Tuning a helical minibinder against an Adhaeribacter anti-sigma factor antagonist

A lone tyrosine stands out in this binding site, on a mostly helical surface where leucines, isoleucines and valines mix with serines and a few charged residues. The target is an anti-sigma factor antagonist from Adhaeribacter, possibly just one domain of it, and the binder is a 73-residue miniprotein that meets it with two helices. All structures and changes in binding described here were computed, not measured.

Target sequence: MQVTHQKTPDSFVITIKGDIDATTSILVDSEINKIYGSPLKNLWIDCSEVQYLSSAGVGVFISHLQNLRKYKISLTLYGLKPKLKSVFSVLGLEHYLTLQPSLKDLSGIIIQELD

Starting binder: SKEELKQNQEILQLGYELLGILEEFMKDSRKKIAKLATEGMKKELKLYADIYKRVFKNYKKLKAKIKAMKAAQ

Predicted complex (target, then binder):
């Protein structure tokens, strides 16, 4: 499990490699907290090497929503595998988060017309 | 056809996996909501309650879709 970050002129980019669960979400939380000490307003999370996401793992993103709004920070998750993108969709979290455009997959047949 | 049956089974398997994730999330959310209510954290409580309402609605819809897909076999 690795969680790293780098800065660009306008963005804070967090890269997650491995599974996001109750134990590893602590590392993700720690990295996200670092943006509040910076002037950057765009938070990107590279999820391309994430294979699994538990309820606790989703919870780390939820726990930051109020602060992200307070500081006017835009949060975008990208590179999510189709199954993981489906998790965010069935949880209705696309109302609170920006996800990259979805690729067509079998999950779209099931979750079509969900909120 | 054999291809249609295999695809339907794969779709049903995904549906059951998503259903399990929703059930786990609702269980964890009920515990979090109870803690937030006890601690008087009104803004956080409202956020988690709103998310829970959406999740529960989607859970019911997903269960219904799975049931309909099984019945159509």
């Amino acid at each position: 499990m690795q969680v790293t970050h780098q800065k660009t002129p306008d963005s804070f980019v967090i890269t997650i490699k491995g599974d996001i669960d109750a134990t590893t979400s602590i590392l993700v939380d720690s990295e996200i907290n670092k943006i509040y000490g910076s002037p950057l307003k765009n938070l990107w999370i590279d999820c391309s090497e994430v294979q699994y996401l538990s309820s606790a793992g989703v919870g780390v993103f939820i726990s930051h929503l109020q602060n992200l709004r307070k500081y006017k920070i835009s949060l975008t998750l990208y590179g999510l595998k189709p199954k993981l993108k489906s998790v965010f969709s069935v949880l209705g979290l696309e109302h609170y988060l920006t996800l990259q455009p979805s690729l067509k997959d079998l999950s779209g047949i099931i979750i079509q017309e969900l909120d | 056809s054999k291809e249609e049956l295999k695809q339907n089974q794969e779709i049903l398997q995904l549906g059951y996996e998503l259903l399990g994730i929703l059930e786990e999330f609702m269980k964890d959310s009920r515990k979090k909501i109870a803690k937030l209510a006890t601690e008087g954290m009104k803004k956080e409580l409202k956020l988690y309650a709103d998310i829970y309402k959406r999740v529960f609605k989607n859970y019911k819809k997903l269960k219904a879709k799975i049931k309909a897909m099984k019945a159509a076999q």

Each round made one mutation in the binder and compared it with the best design so far, which at first was the starting sequence.

Round 1 was E17L, in helix 1, where the glutamate formed a salt bridge with the target's K83. The binder ended up with worse predicted binding. The variant could not be placed reliably on the target, but leucine cannot pair with a lysine's charge, so the missing salt bridge is the likely cause.

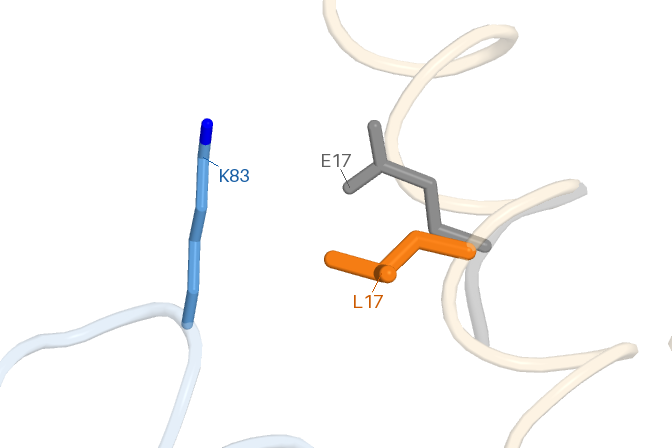
E17L beside the target's K83, with the old side chain in gray, the new one in orange and target residues in blue. Here and below, any dashes link polar atoms that lie close in one sampled model; some don't hold up in repeat predictions, and the text doesn't count them.

Round 2 tried K65L in helix 2. The lysine lay against the target's I110 and hydrogen bonded to its backbone. After the mutation, the binder was predicted to hold on more loosely, and its position was uncertain. Leucine keeps some greasy surface but has no side-chain donor, which suggests the hydrogen bond mattered.

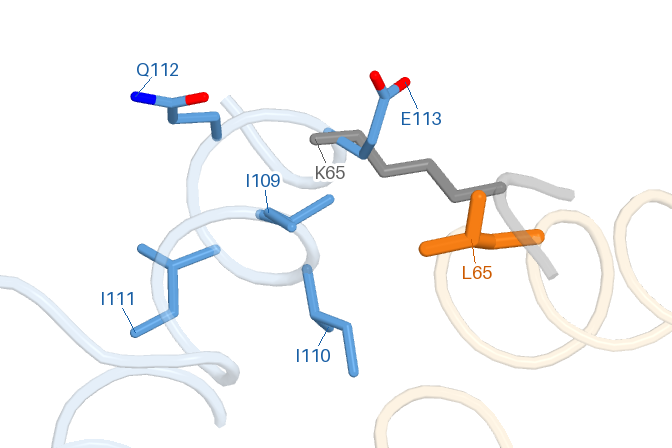
K65L with the target's I109 through E113.

Round 3 made L47R, replacing a helix 2 leucine that rested on the target's tyrosine, Y96. The prediction was that this was detrimental to binding. No dependable model of the complex emerged; plausibly a long, charged side chain suited this hydrophobic contact poorly.

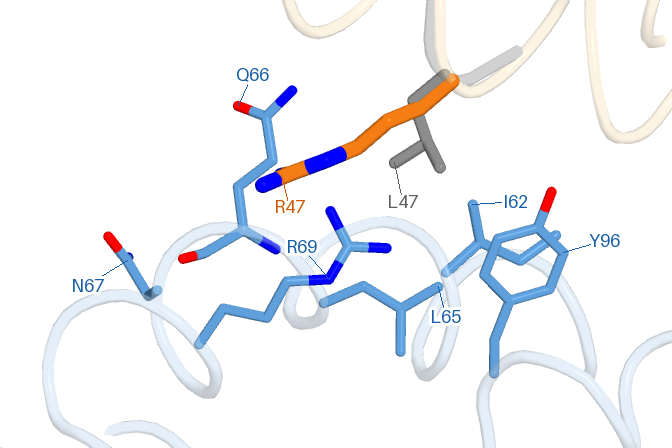
L47R laid onto the earlier design's pose, near the target's I62, L65, Q66 and Y96.

Round 4 was R54V. This helix 2 arginine leaned on the target's H95 and hydrogen bonded to it. With valine there, computed binding stayed about level, so the starting design was kept. V54 only grazed the target's L91 and G92. The binder's I11 also lost touch with the target's I110, and its K57 and N58 lost their polar links to the target's D115. Apparently these contacts, and the one with H95, could be spared.

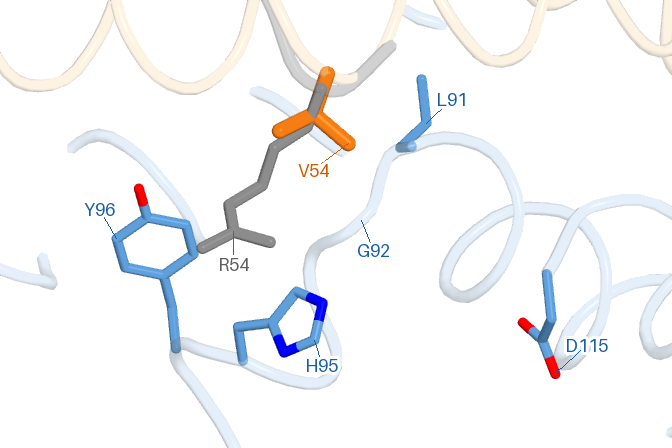
R54V with the target's L91, G92, H95 and D115.

Round 5 tested N58A, one turn along. The asparagine hydrogen bonded to the backbone of the target's V90 and D115 and touched its L114. The modelled interaction suffered, and no clear binding arrangement was found. Alanine has no amide to satisfy exposed backbone groups. Since the D115 bond had gone harmlessly in round 4, the V90 bond looked like the more important loss.

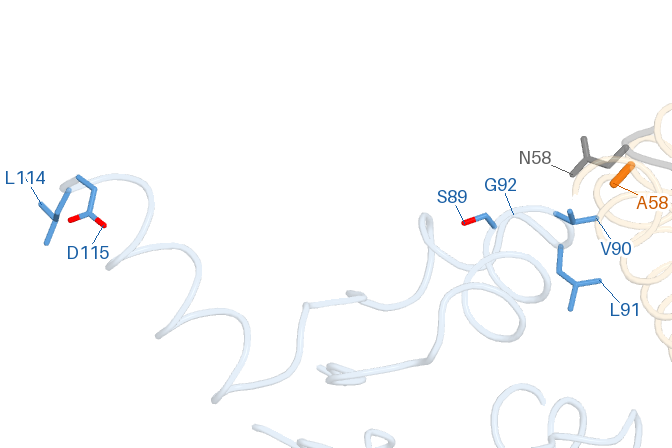
N58A with the target's V90, L114 and D115.

Round 6 made I51M, at a helix 2 position nestled among the target's I62, L93 and Y96. The predicted outcome was a less stable complex, with no trustworthy placement. Methionine is hydrophobic too, so shape may be the explanation: a flexible, unbranched chain need not fill the space that a compact isoleucine does.

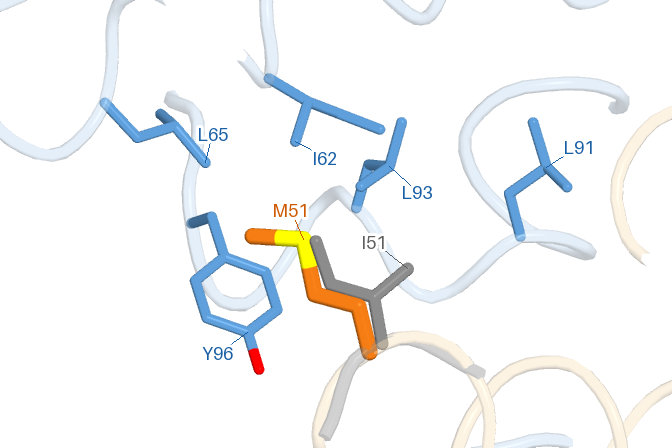
I51M laid onto the earlier design's pose, among the target's I62, L93 and Y96.

Round 7 returned to the glutamate paired with the target's K83, this time with E17I. The binder came out binding worse in the prediction, and its position was unresolved. Two differently shaped hydrophobic residues had now fared alike, pointing to the lost charge.

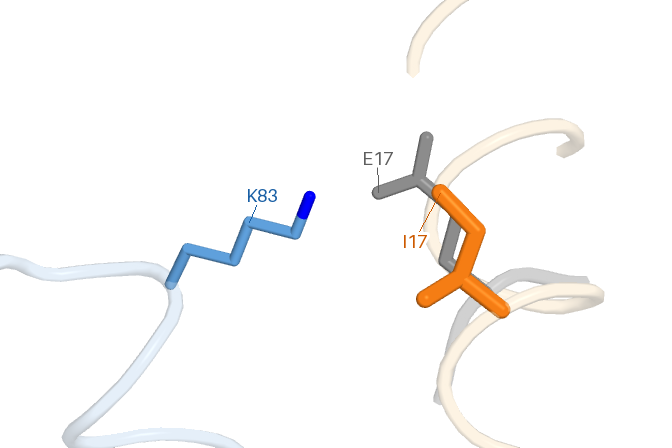
E17I beside the target's K83.

Round 8 was E44I, in helix 2, where the glutamate lay against the target's Q66. Afterwards the binder's predicted grip was looser. There was no reliable structure to inspect, and the modest original contact does not explain much. A polar side chain may simply suit this spot better.

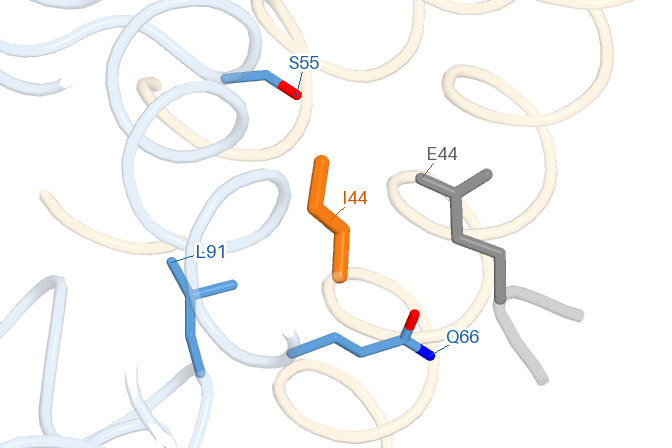
E44I laid onto the earlier design's pose, with the target's S55, Q66 and L91.

Round 9 tried K61S. This helix 2 lysine rested against the target's L114, near the end of that chain. The mutation was predicted to harm binding and left the docking uncertain. Lysine's long hydrocarbon stem can cover a leucine, whereas serine is probably too short and is also less favorable in a helix.

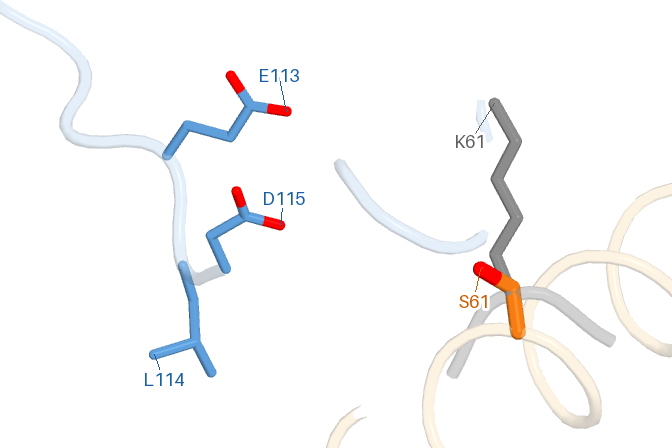
K61S with the target's E113, L114 and D115.

Round 10 made E17D, shortening the acidic partner of the target's K83. With this change, predicted binding stayed put, and it was not adopted. D17 touched K83 and kept the salt bridge, although the binder's K57 lost its own with the target's D115. Taken with E17L and E17I, this suggested that negative charge mattered more here than length.

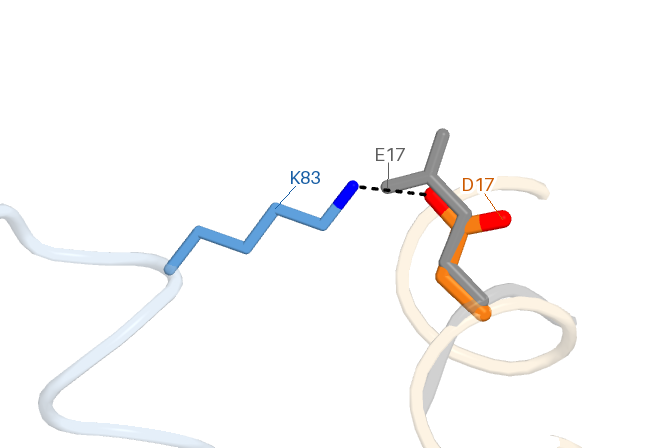
E17D beside the target's K83.

Round 11 was L5K, at a helix 1 position with no lasting contact with the target. The computed interaction was essentially unaffected, and the starting design stayed in place. The lysine found no steady partner either, as fits a position outside the interface. Elsewhere, the binder's L47 reached the target's Q66, and the bridge from its K57 to the target's D115 disappeared again.

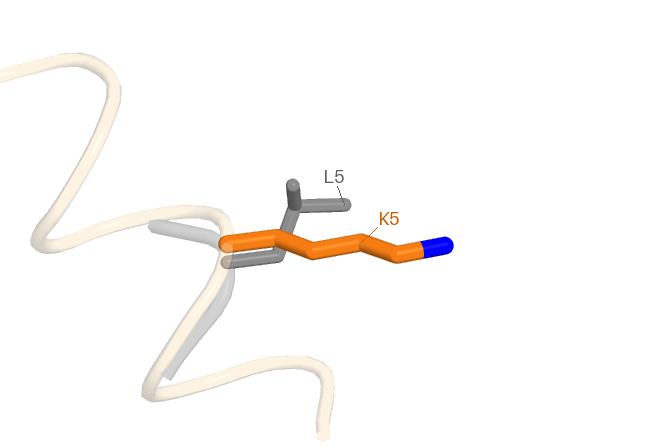
L5K, with no target residue close enough to be drawn.

Round 12 tested I21F, in helix 1, where the isoleucine touched only the target's V87. The predicted outcome was a far more stable complex, and this became the best design so far. F21 kept V87 and spread onto the target's S54, S55, V58 and L91. The ring seems to have filled a largely hydrophobic hollow that isoleucine left open. The binder's L47 also gained the target's Q66, while its E24 and K57 lost the target's S55 and D115, respectively.

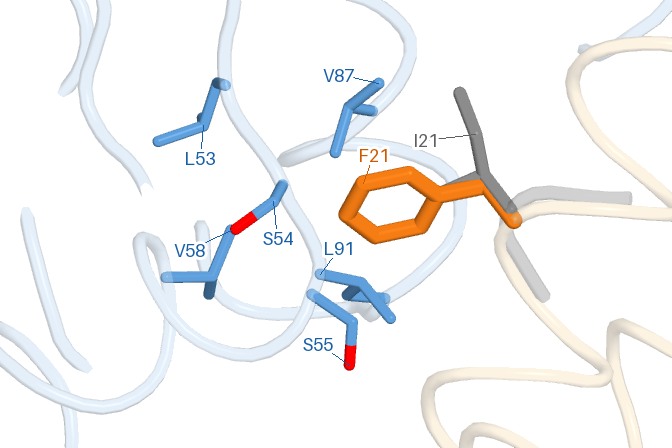
I21F with the target's S54, S55, V58, V87 and L91.

Round 13 made N58I on the new F21 background, where the asparagine still hydrogen bonded to the backbone of the target's V90. The binder ended up with far worse predicted binding and no convincing placement. Neither small alanine nor bulkier isoleucine had stood in for asparagine, which implicates the hydrogen bond that both lack.

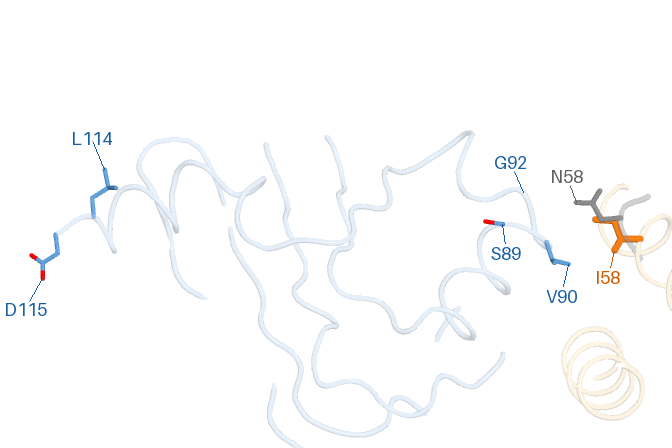
N58I with the target's V90, G92, L114 and D115.

Round 14 was F25W, enlarging a helix 1 ring that sat on the target's I62 and L91. After the swap, the binder was predicted to hold on much more loosely. W25 kept those partners and added the target's S55, so the contacts alone do not explain the drop. The larger ring may have crowded a space that phenylalanine already filled.

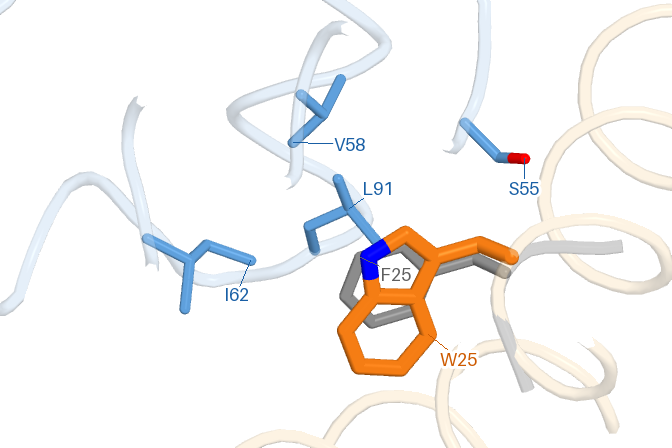
F25W with the target's S55, V58, I62 and L91.

Round 15 tried L18S, at a helix 1 leucine covering the target's S86, V87 and V90. This was predicted to be highly detrimental, and the complex could not be modelled with any certainty. A small, polar serine would probably leave those valines poorly covered.

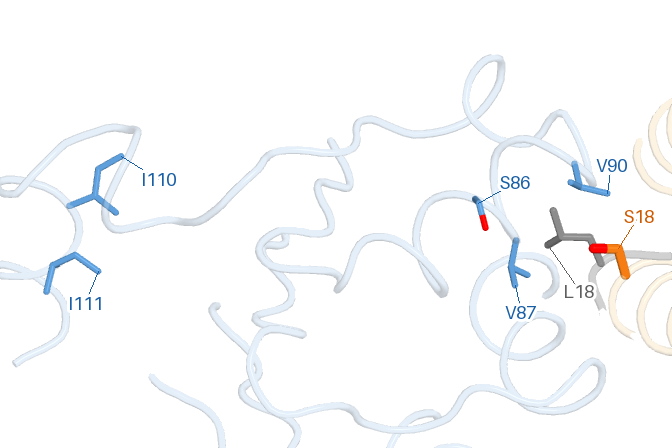
L18S with the target's S86, V87 and V90.

Round 16 made E44D, where the glutamate by now only brushed the target's Q66. Computed binding hardly moved, so E44 was retained. Aspartate made the same faint contact. Alongside E44I, this hinted that polarity or charge mattered here more than any close fit.

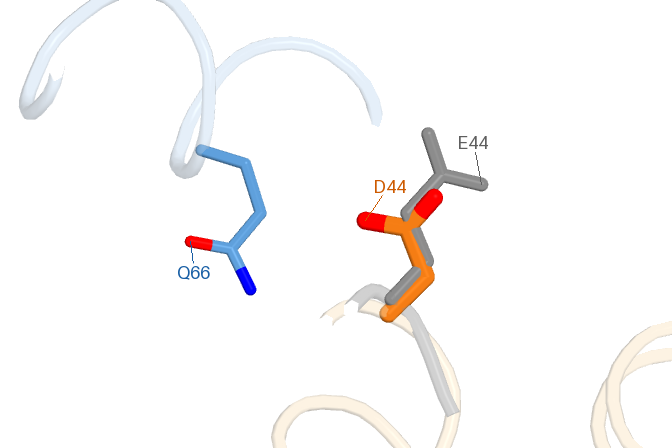
E44D beside the target's Q66.

Round 17 was L22V, trimming a helix 1 leucine that touched the target's V90 and L91. The modelled interaction benefited, and the best design so far now carried both I21F and L22V. V22 touched only V90, and the binder's L18 and F21 lost the target's V90 and L91, respectively. In exchange, the binder's L14, E24 and I66 gained the target's L106, S55 and I110, in that order. Perhaps the smaller side chain let the helices settle differently beside the new ring, though the contacts give no firm answer.

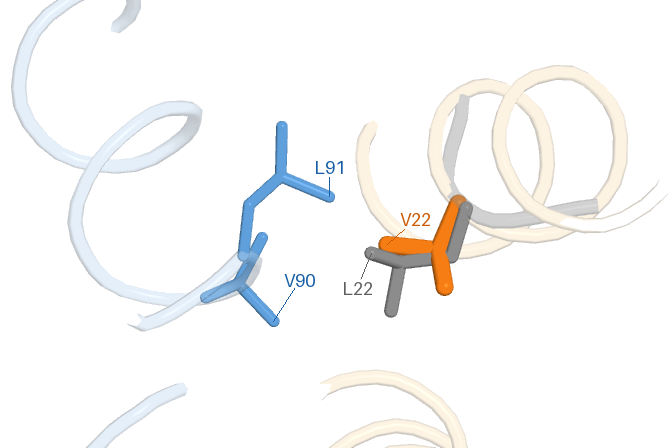
L22V with the target's V90 and L91.

Round 18 tested Y48W, at a helix 2 tyrosine lying on the target's I62. The predicted stability of the complex was about unchanged, and the tyrosine stayed. W48 kept I62 and reached the target's G59, while the binder's E24 slipped off the target's S55. There seemed to be room for a bigger ring, but little reward for it.

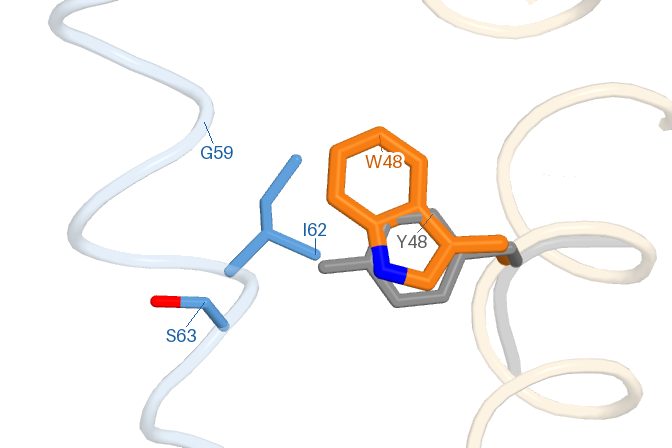
Y48W with the target's G59, I62 and S63.

Round 19 made Q7R, early in helix 1, where the glutamine touched the target's L106. The binder was left with worse predicted binding. R7 still touched L106, and the binder gained contacts from L18 to the target's V90 and I111, plus a hydrogen bond from K61 to the target's L114 backbone. However, the binder's R54 and N58 lost polar links to the target's D115, and its K65 lost a hydrogen bond to the target's I109 backbone. That last loss may have counted, as K65L suggested, but the contacts do not show why so distant a mutation caused it.

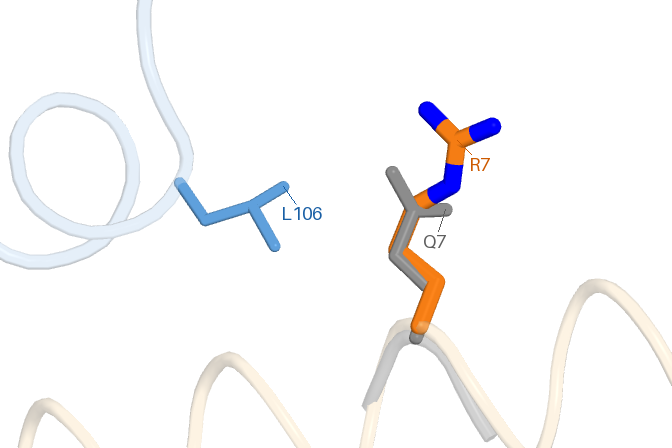
Q7R beside the target's L106.

The best design overall was the starting binder with I21F and L22V. It was predicted to bind far better than the start, with a confidently modelled interface.

Final binder: SKEELKQNQEILQLGYELLGFVEEFMKDSRKKIAKLATEGMKKELKLYADIYKRVFKNYKKLKAKIKAMKAAQ

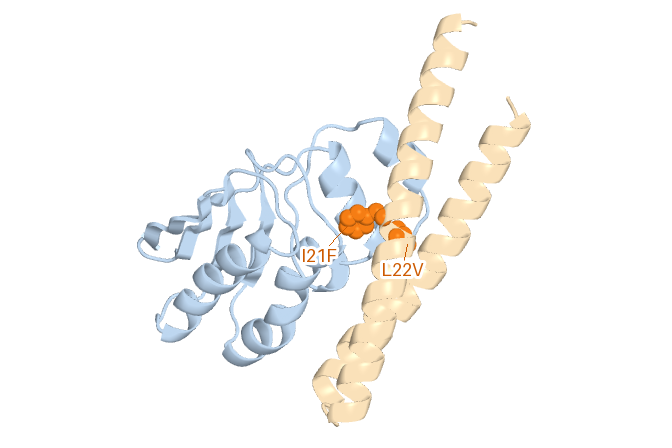
The final complex, with the target in pale blue, the binder in pale orange and the mutated side chains, F21 and V22, as orange spheres.

For this target, the predictions favor a closely fitted hydrophobic core over its V58, I62, V87, V90, L91, L93 and Y96. On binder helix 1, that means leucine at 18, phenylalanine at 21 and 25, and the smaller valine at 22, at least next to F21. On helix 2, it means leucine at 47 and isoleucine at 51. Extra bulk needs a space to fill: it helped at 21, made little difference at 48 and hurt badly at 25.

Around that core, the predictions favor an acidic residue at binder position 17 facing the target's K83, asparagine at 58 for the target's V90 backbone, and long lysines at 61 and 65 for the target's C-terminal stretch. Position 44 accepted either acid, while 5 and 54 tolerated the changes tried. They argue against hydrophobic replacements at 17, 44, 58 or 65, serine at 18 or 61, arginine at 7 or 47, methionine at 51 and tryptophan at 25.